# A nanobody against a Burkholderia DUF3168 domain-containing protein

Target, a DUF3168 domain-containing protein from Burkholderia: MNLEMFVPKLVAAGLGKPGESIFINEMRAGCDGIMLKESYKGTAIDPNLPKFYKGEFAIVVRKSGYTTARALAYDAMNALASMLEETLEDGTQIKHVIPRHLPIGYPIPQSGLQEFVVNIDCAYVVG

Starting nanobody, numbered sequentially rather than by an antibody scheme: QVQLQESGGGLVQPGGSLRLSCAASGTLVEFTGMGWYRQAPGKERELVASIYISGGINYAESVEGRFTISRDNVKNTLYLQMNSLKPEDTAMYYCRDYQTNSWGQGTQVTVSS

Here is the predicted structure of the unmutated complex.
């Protein structure tokens, strides 16, 4: 699944910059911001639904303050969840983006950072 | 549970303005994000504008510079100020609360001469 397709929505919502505070699959130790992380289960293929995919990924947020981290996690979740039948520049149509739960927060040991995680289900049609 | 009620729609001439309101009530719900959507006849519902906890705002390209989303935290009311209205803005307008995935019943906006 190409997680980069979600980054423009996060940028448009004012939530960060790619490579500085928005990352794909990997985030440097000590960096704060938003990471979109692929599920290790991959994307299932349905031979009866060509170009249609159901994907799973996580939104991971790290910030030094609990309140700030929580707010950013909700904003990132809701920015992506606002996508409904949305056609992207490459012709991919996002059918929906569904959070599986509200953001789950915990401290990262010995770092002073708070982390929040939201697991996401999405459906899309490759254009 | 959140109850959403839109108002402020109506008939307006091209170039005119309208202000939509979405009153939120019911169970005490802390704001985490809301948006306006619209659906024209024969079209799919599309995002118009969103506002988030941080005050971050996102607009559909077709309305950027003409529409302004805002929220009054005291009144618990979401607004959409629509300026320079065009016939293609004709649609049923809905508000949505993202946390509860709740929708209002909609308010009709018609732009015609």
């Amino acid at each position: 699944m190409n997680l980069e397709m979600f980054v423009p929505k996060l940028v448009a919502a004012g939530l960060g910059k790619p490579g500085e505070s928005i990352f794909i699959n990997e985030m440097r130790a000590g960096c704060d911001g938003i990471m979109l992380k692929e599920s290790y289960k991959g994307t299932a293929i349905d031979p009866n639904l060509p170009k249609f995919y159901k994907g799973e990924f996580a939104i991971v947020v790290r910030k030094s303050g609990y309140t700030t981290a929580r707010a950013l996690a909700y904003d990132a979740m809701n920015a992506l969840a606002s996508m409904l039948e949305e056609t992207l520049e490459d012709g991919t149509q996002i059918k929906h983006v569904i959070p599986r739960h509200l953001p789950i927060g915990y401290p990262i040991p010995q770092s002073g950072l708070q982390e929040f995680v939201v697991n996401i289900d999405c459906a899309y049609v490759v254009g | 549970q959140v109850q959403l009620q839109e108002s402020g729609g109506g008939l307006v001439q091209p170039g005119g303005s309208l202000r939509l309101s979405c009153a939120a009530s019911g169970t005490l719900v802390e704001f985490t994000g809301m948006g306006w959507y619209r659906q024209a006849p024969g079209k799919e519902r599309e995002l118009v504008a969103s506002i988030y906890i941080s005050g971050g705002i996102n607009y559909a390209e077709s309305v950027e510079g003409r529409f302004t989303i805002s929220r009054d935290n005291v009144k618990n009311t979401l607004y959409l100020q629509m300026n320079s209205l065009k016939p293609e803005d004709t649609a049923m307008y809905y508000c949505r609360d993202y946390q509860t995935n709740s929708w209002g019943q909609g308010t009709q906006v018609t732009v015609s001469s």

All structures and outcomes here are computed predictions, not experimental measurements.

## Step 1: V29->I, Q99->L

With V29->I in CDR1 and Q99->L in CDR3, predicted affinity is much lower than for the parent, the best design so far and here the starting nanobody. Binder V29 has no steady contact, and Q99 only grazes target Y74, N78 and L102. These slight contacts do not explain why the variant finds no reliable pose. Both swaps are dropped.

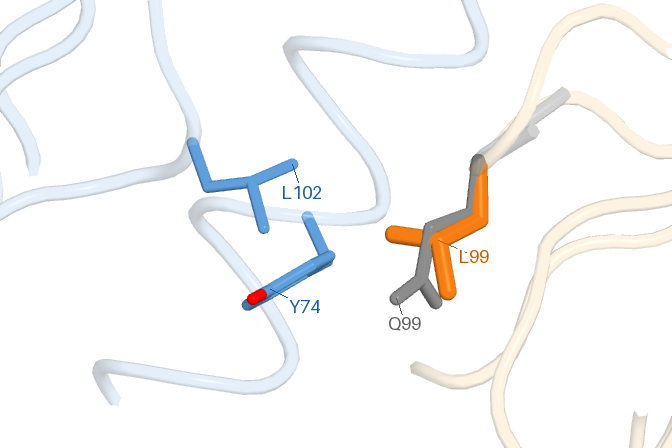
Q99->L near target Y74 and L102, overlaid on the parent's pose, with the old side chain gray, the new one orange and target residues blue. In every panel, a dashed line is a polar contact in that particular model; the description keeps to bonds found in a majority of the models.

## Step 2: G56->P, R96->W

G56->P in CDR2 and R96->W in CDR3 have a strongly negative predicted effect. In the parent, G56 brushes target A13 and R96 hydrogen-bonds to the backbone of target A81. Proline restricts a flexible loop position, and tryptophan lacks arginine's reach as a donor. Either could explain why no dependable complex emerges.

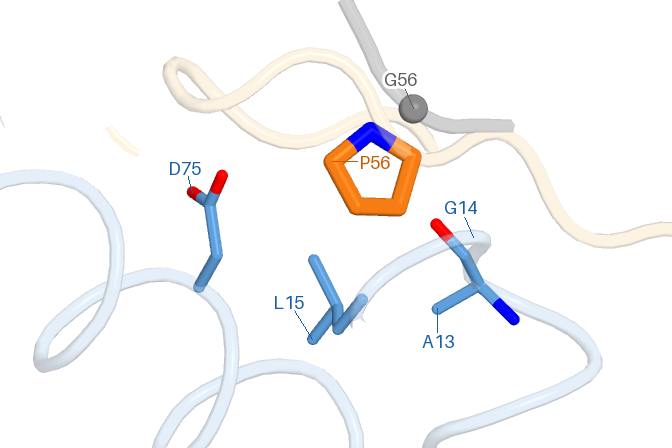
G56->P near target A13, G14, L15 and D75, overlaid on the parent's pose.

## Step 3: V29->I, I53->V, I57->T, Q99->L

Combining V29->I and Q99->L with the CDR2 swaps I53->V and I57->T gives far lower predicted affinity. The nanobody docks differently. Binder I53 lies against target A71 and Y74, its backbone bonded to D75, whereas V53 meets target K37, V60 and E115. Binder L99 finds target I104 and V117. These new contacts apparently make a poor substitute for the original site.

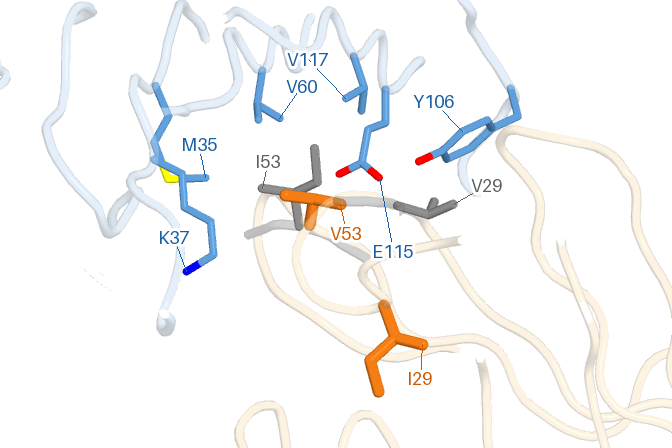
I53->V and V29->I with target K37, V60 and E115, the parent overlaid on the new pose.

## Step 4: T32->N, S50->E, Y52->T, R96->L

The predicted effect of T32->N, S50->E, Y52->T and R96->L, spanning all three CDRs, is sharply negative. Binder Y52 normally covers target A13, D75, N78 and A79, while T32 rests on target Y74 and bonds through its backbone to N78. Threonine cannot fill the tyrosine's space, and leucine cannot make the R96 hydrogen bond. Several losses probably combine to leave the pose unresolved.

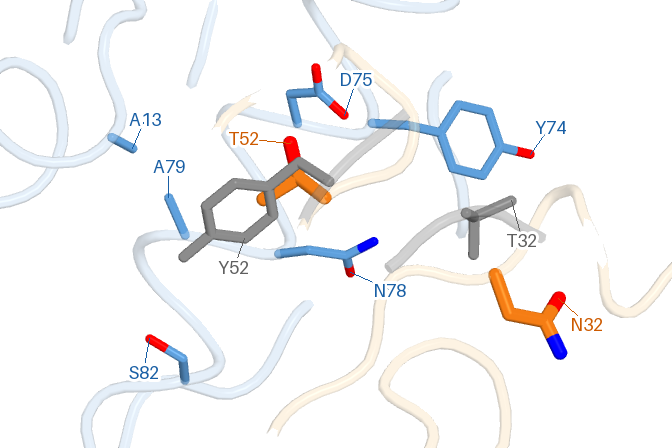
Y52->T and T32->N near target Y74, D75 and N78, overlaid on the parent's pose.

## Step 5: I53->R, N58->F

Predicted affinity is much lower after I53->R and N58->F in CDR2. Arginine brings charge to the binder's nonpolar contact with target A71 and Y74, and phenylalanine adds bulk where N58 skims target K9, A12 and A13. No convincing pose results, though the contacts do not establish why.

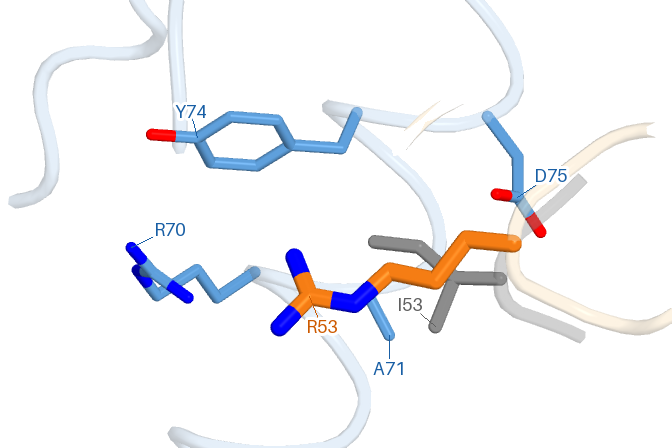
I53->R with target R70, A71, Y74 and D75.

## Step 6: T32->V, Y52->L, R96->Y, Y98->L

T32->V, Y52->L, R96->Y and Y98->L together have a large negative predicted effect. Binder Y98, in CDR3, ordinarily leans on target N78 and S82, so both tyrosines lining this helix lose their rings and hydroxyls. The variant cannot be placed reliably, suggesting that greasier side chains are not enough on this partly polar surface.

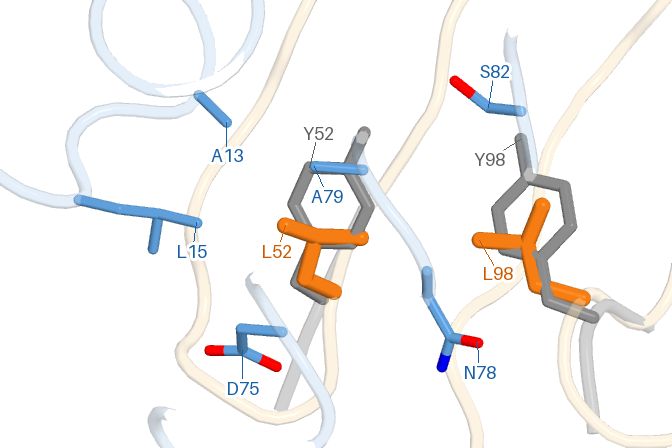
Y52->L and Y98->L near target N78, A79 and S82, overlaid on the parent's pose.

## Step 7: T32->N, G33->A

For the CDR1 pair T32->N and G33->A, predicted affinity is far lower. Binder G33 just reaches target N78, beside the backbone hydrogen bond from T32. Even an added methyl might crowd this spot, although asparagine at 32 could equally account for the lack of a settled pose.

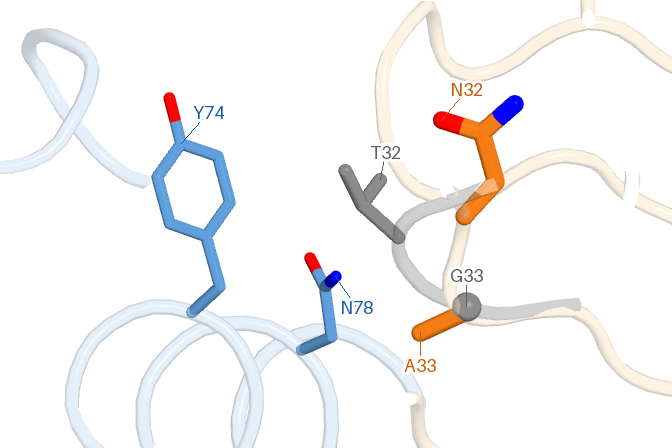
T32->N and G33->A near target Y74 and N78, overlaid on the parent's pose.

## Step 8: T32->K, Y52->P

T32->K in CDR1 and Y52->P in CDR2 leave predicted affinity about the same. The pose changes, however: binder K32 has no steady partner, and P52 touches target I108 instead of the helical site. The tie therefore does not show that the original interface tolerates either swap, and neither is kept.

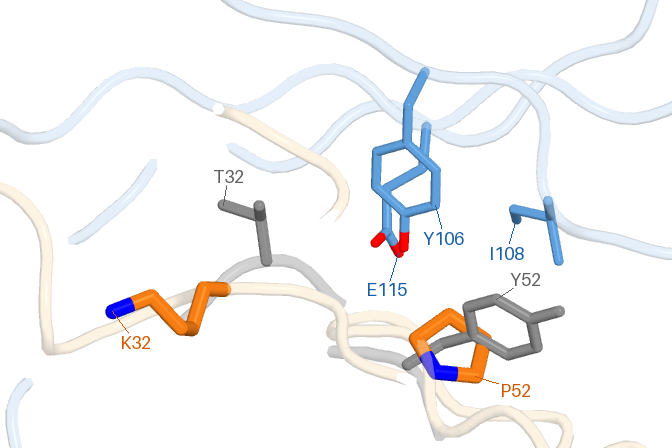
Y52->P and T32->K with target Y106, I108 and E115, the parent overlaid on the new pose.

## Step 9: S54->D, G56->S, I57->V, N58->L

Rewriting CDR2 with S54->D, G56->S, I57->V and N58->L has a heavily negative predicted effect. Binder S54 hydrogen-bonds to target D75 through both backbone and side chain, while the other positions make only glancing contacts. Aspartate would set one negative charge against another, a plausible but unisolated reason that no firm pose appears.

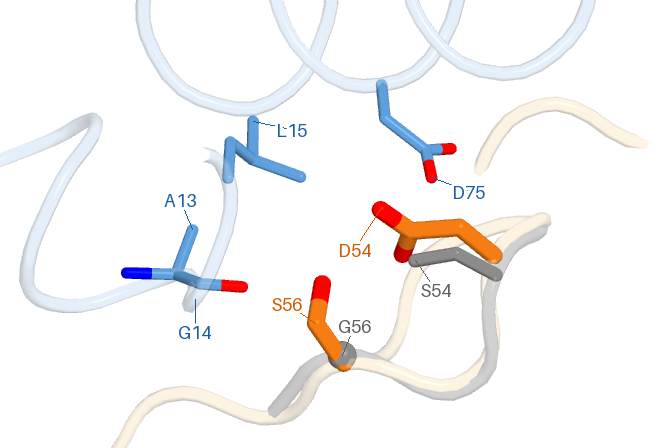
S54->D and G56->S near target A13, L15 and D75, overlaid on the parent's pose.

## Step 10: S50->Q, N58->D, R96->L, Q99->A

With S50->Q and N58->D in CDR2, and R96->L and Q99->A in CDR3, predicted affinity is lower. The nanobody shifts, bonding Q50 to the backbone of target P109 and laying A99 against target Y106. Binder L96 contacts nothing steadily, so losing the arginine's bond to target A81 may help release the original pose.

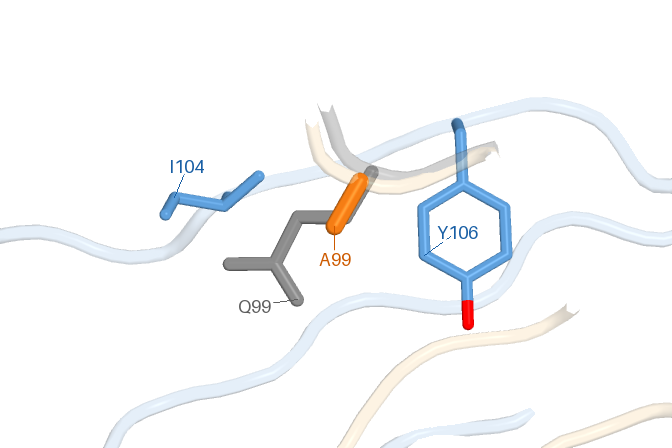
Q99->A with target I104 and Y106, the parent overlaid on the new pose.

## Step 11: I53->V, G56->K

The predicted effect of I53->V and G56->K in CDR2 is positive. Binder V53 gives up contact with target Y74 but retains A71 and the backbone bond to D75. Where glycine only brushed target A13, K56 lies along target loop residues G14 and L15. Lysine's long hydrocarbon stem probably adds useful packing, though neither swap is tested alone. This variant becomes the parent.

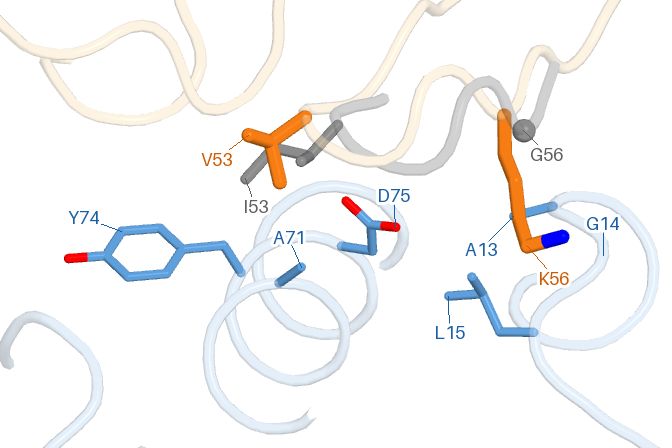
I53->V and G56->K with target G14, L15, A71 and D75.

## Step 12: F31->Y, T32->K

F31->Y and T32->K in CDR1 give lower predicted affinity. Binder Y31 gains what phenylalanine lacked: a hydrogen bond to target R70 and packing against R70 and Y74. But K32 forfeits threonine's contact with target Y74 and its backbone and side-chain bonds to N78. Binder V53 and K56 also lose target A71 and G14, respectively. The losses seem to outweigh the gain, and the parent stays.

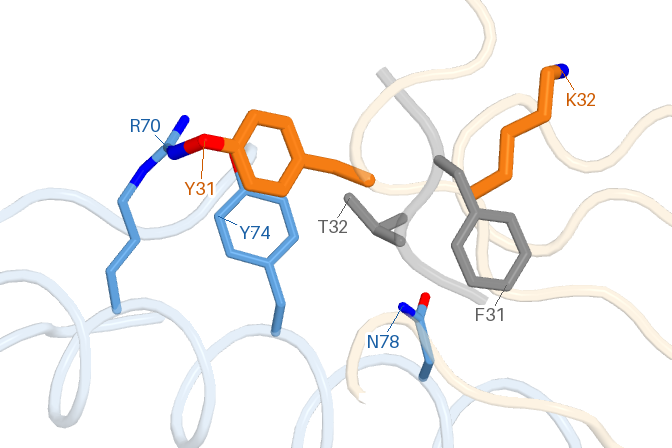
T32->K and F31->Y with target R70, Y74 and N78.

## Step 13: T32->S, V53->P, N58->L, Y98->R

After T32->S, V53->P, N58->L and Y98->R, predicted affinity is much lower, with no trustworthy pose. Proline lacks the amide hydrogen that binder V53 presumably donates to target D75. The ring of Y98 against target N78 and S82 also disappears, so the cause cannot be narrowed to one swap.

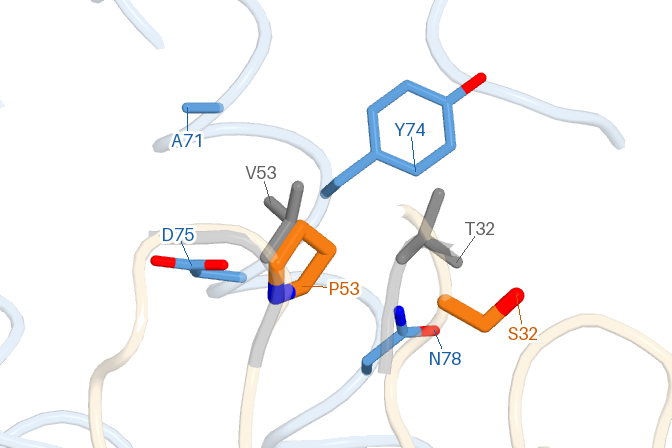
V53->P and T32->S near target A71, D75 and N78, overlaid on the parent's pose.

## Step 14: G33->Y, Y52->D

Pairing G33->Y in CDR1 with Y52->D in CDR2 has a severely negative predicted effect. A large ring arrives where binder glycine sits beside target N78, and an acid replaces the ring lying against target D75. Crowding and charge repulsion are both reasonable explanations for the failure to dock consistently.

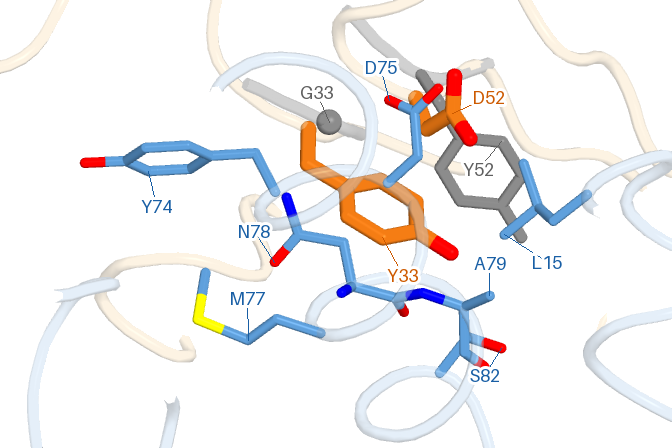
Y52->D and G33->Y near target D75, N78 and A79, overlaid on the parent's pose.

## Step 15: V53->R, N58->W

The CDR2 swaps V53->R and N58->W are roughly neutral in predicted effect. Binder R53 keeps the backbone bond to target D75 and trades A71 for Y74, but approaches the positive charge of target R70. W58 extends asparagine's contact with target A12 to K9 and A13, and framework L47 reaches target S82. Extra packing may offset repulsion. Arginine at 53 is evidently tolerable here, despite step 5, but the parent is retained.

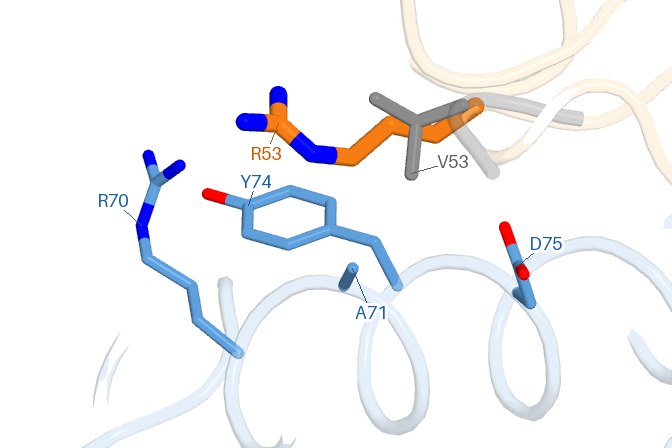
V53->R with target R70, A71, Y74 and D75.

## Step 16: T32->K, Y52->W

T32->K with Y52->W yields far lower predicted affinity and no well-defined pose. Lysine at 32 already accompanied the loss of bonds to target N78 in step 12. Tryptophan preserves aromatic character but may be too broad for the tyrosine's place between target A13 and A79.

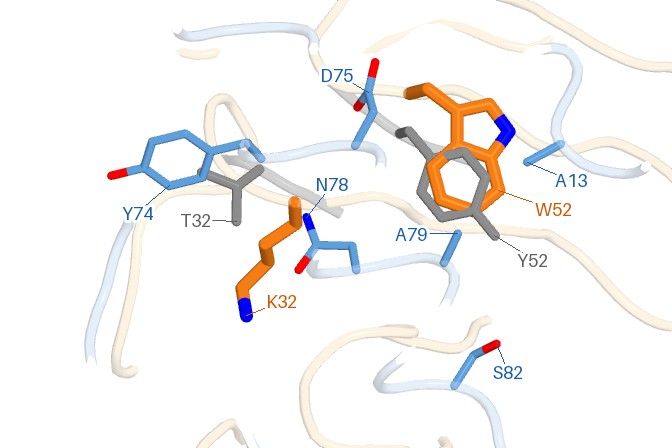
Y52->W and T32->K with target A13, Y74, N78 and A79.

## Step 17: G33->I, S50->L

For G33->I in CDR1 and S50->L in CDR2, the predicted effect is strongly negative. Both small binder residues lie at the edge of contact, G33 with target N78 and S50 with target S82. The enlarged variant has no credible pose, hinting that these spaces are too tight for branched side chains.

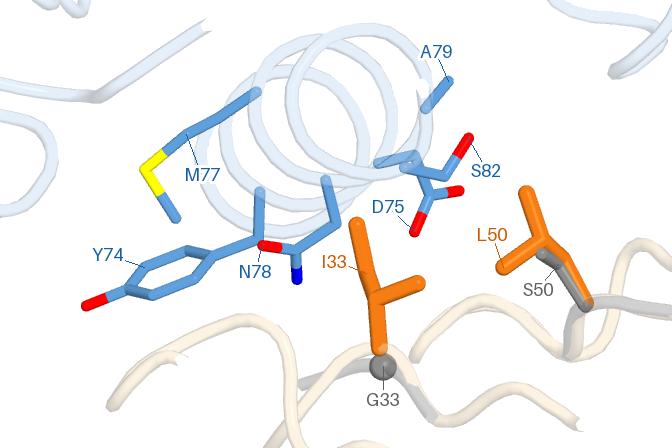
G33->I and S50->L near target N78, A79 and S82, overlaid on the parent's pose.

## Step 18: G33->Q, N58->H

Predicted affinity is again much lower with G33->Q in CDR1 and N58->H in CDR2. These binder positions leave target N78 and A12 for Y106 and P109, respectively, in a different pose. Since position 58 accepted tryptophan in step 15, the side chain added at 33 is the likelier cause.

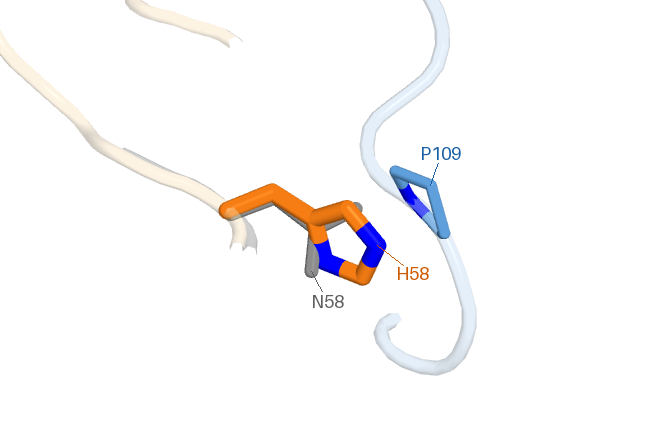
N58->H with target P109, the parent overlaid on the new pose.

## Step 19: L28->T, V29->I, F31->Y, Q99->L

L28->T, V29->I and F31->Y in CDR1, joined by Q99->L in CDR3, give higher predicted affinity. Binder positions 28 and 29 still have no steady contact, and Y31 only skims target Y74 and N78. L99 moves from glutamine's partner, target L102, to M77 and N78, where methionine offers a suitable nonpolar surface.

Elsewhere, binder G33 gains a backbone bond to target N78, V53 reaches target Y74, and R96 bonds to the backbone of target S82. Binder T32 loses its Y74 contact and backbone bond to N78, and binder E30 loses a salt bridge to target R70. Because V29->I and Q99->L fared badly in steps 1 and 3, their value seems to depend on the surrounding sequence. All four swaps are kept.

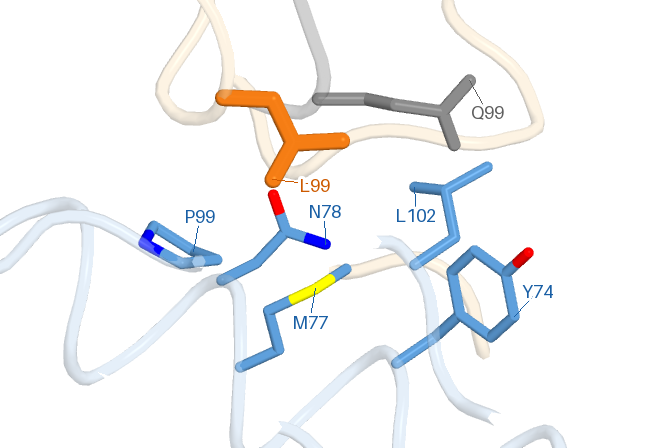
Q99->L with target Y74, M77, N78, P99 and L102.

## The resulting design

The best design overall carries L28->T, V29->I, F31->Y, I53->V, G56->K and Q99->L, and its interface is predicted with confidence.

Its sequence: QVQLQESGGGLVQPGGSLRLSCAASGTTIEYTGMGWYRQAPGKERELVASIYVSGKINYAESVEGRFTISRDNVKNTLYLQMNSLKPEDTAMYYCRDYLTNSWGQGTQVTVSS

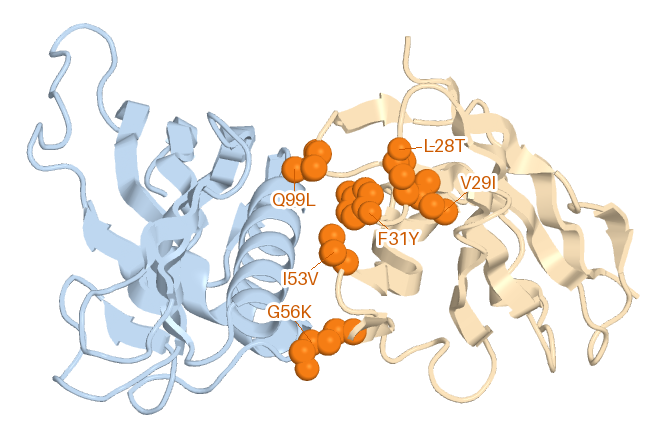
The final complex, with the target pale blue, the binder pale orange and side chains that differ from the start as orange spheres.

## What this target wants from a binder

The predictions favor a binder fitted closely to the target helix running from A71 to S82, with hydrogen bonds to D75 and N78. In CDR2, they favor tyrosine at 52 to cover target A13, D75, N78 and A79, and valine at 53 and serine at 54 to engage D75. Lysine at 56 extends the interface to target L15.

In CDR1, threonine at 32 and glycine at 33 bond to target N78. In CDR3, arginine at 96 bonds to the target backbone and touches L84, tyrosine at 98 rests on target S82, and leucine at 99 meets target M77 in the final context.

The predictions disfavor any of the tested side chains at binder position 33, acids facing target D75, proline at 53, and replacing T32, Y52 or R96. Each of these was tried only alongside other swaps, so the guidance rests on inference from combined changes.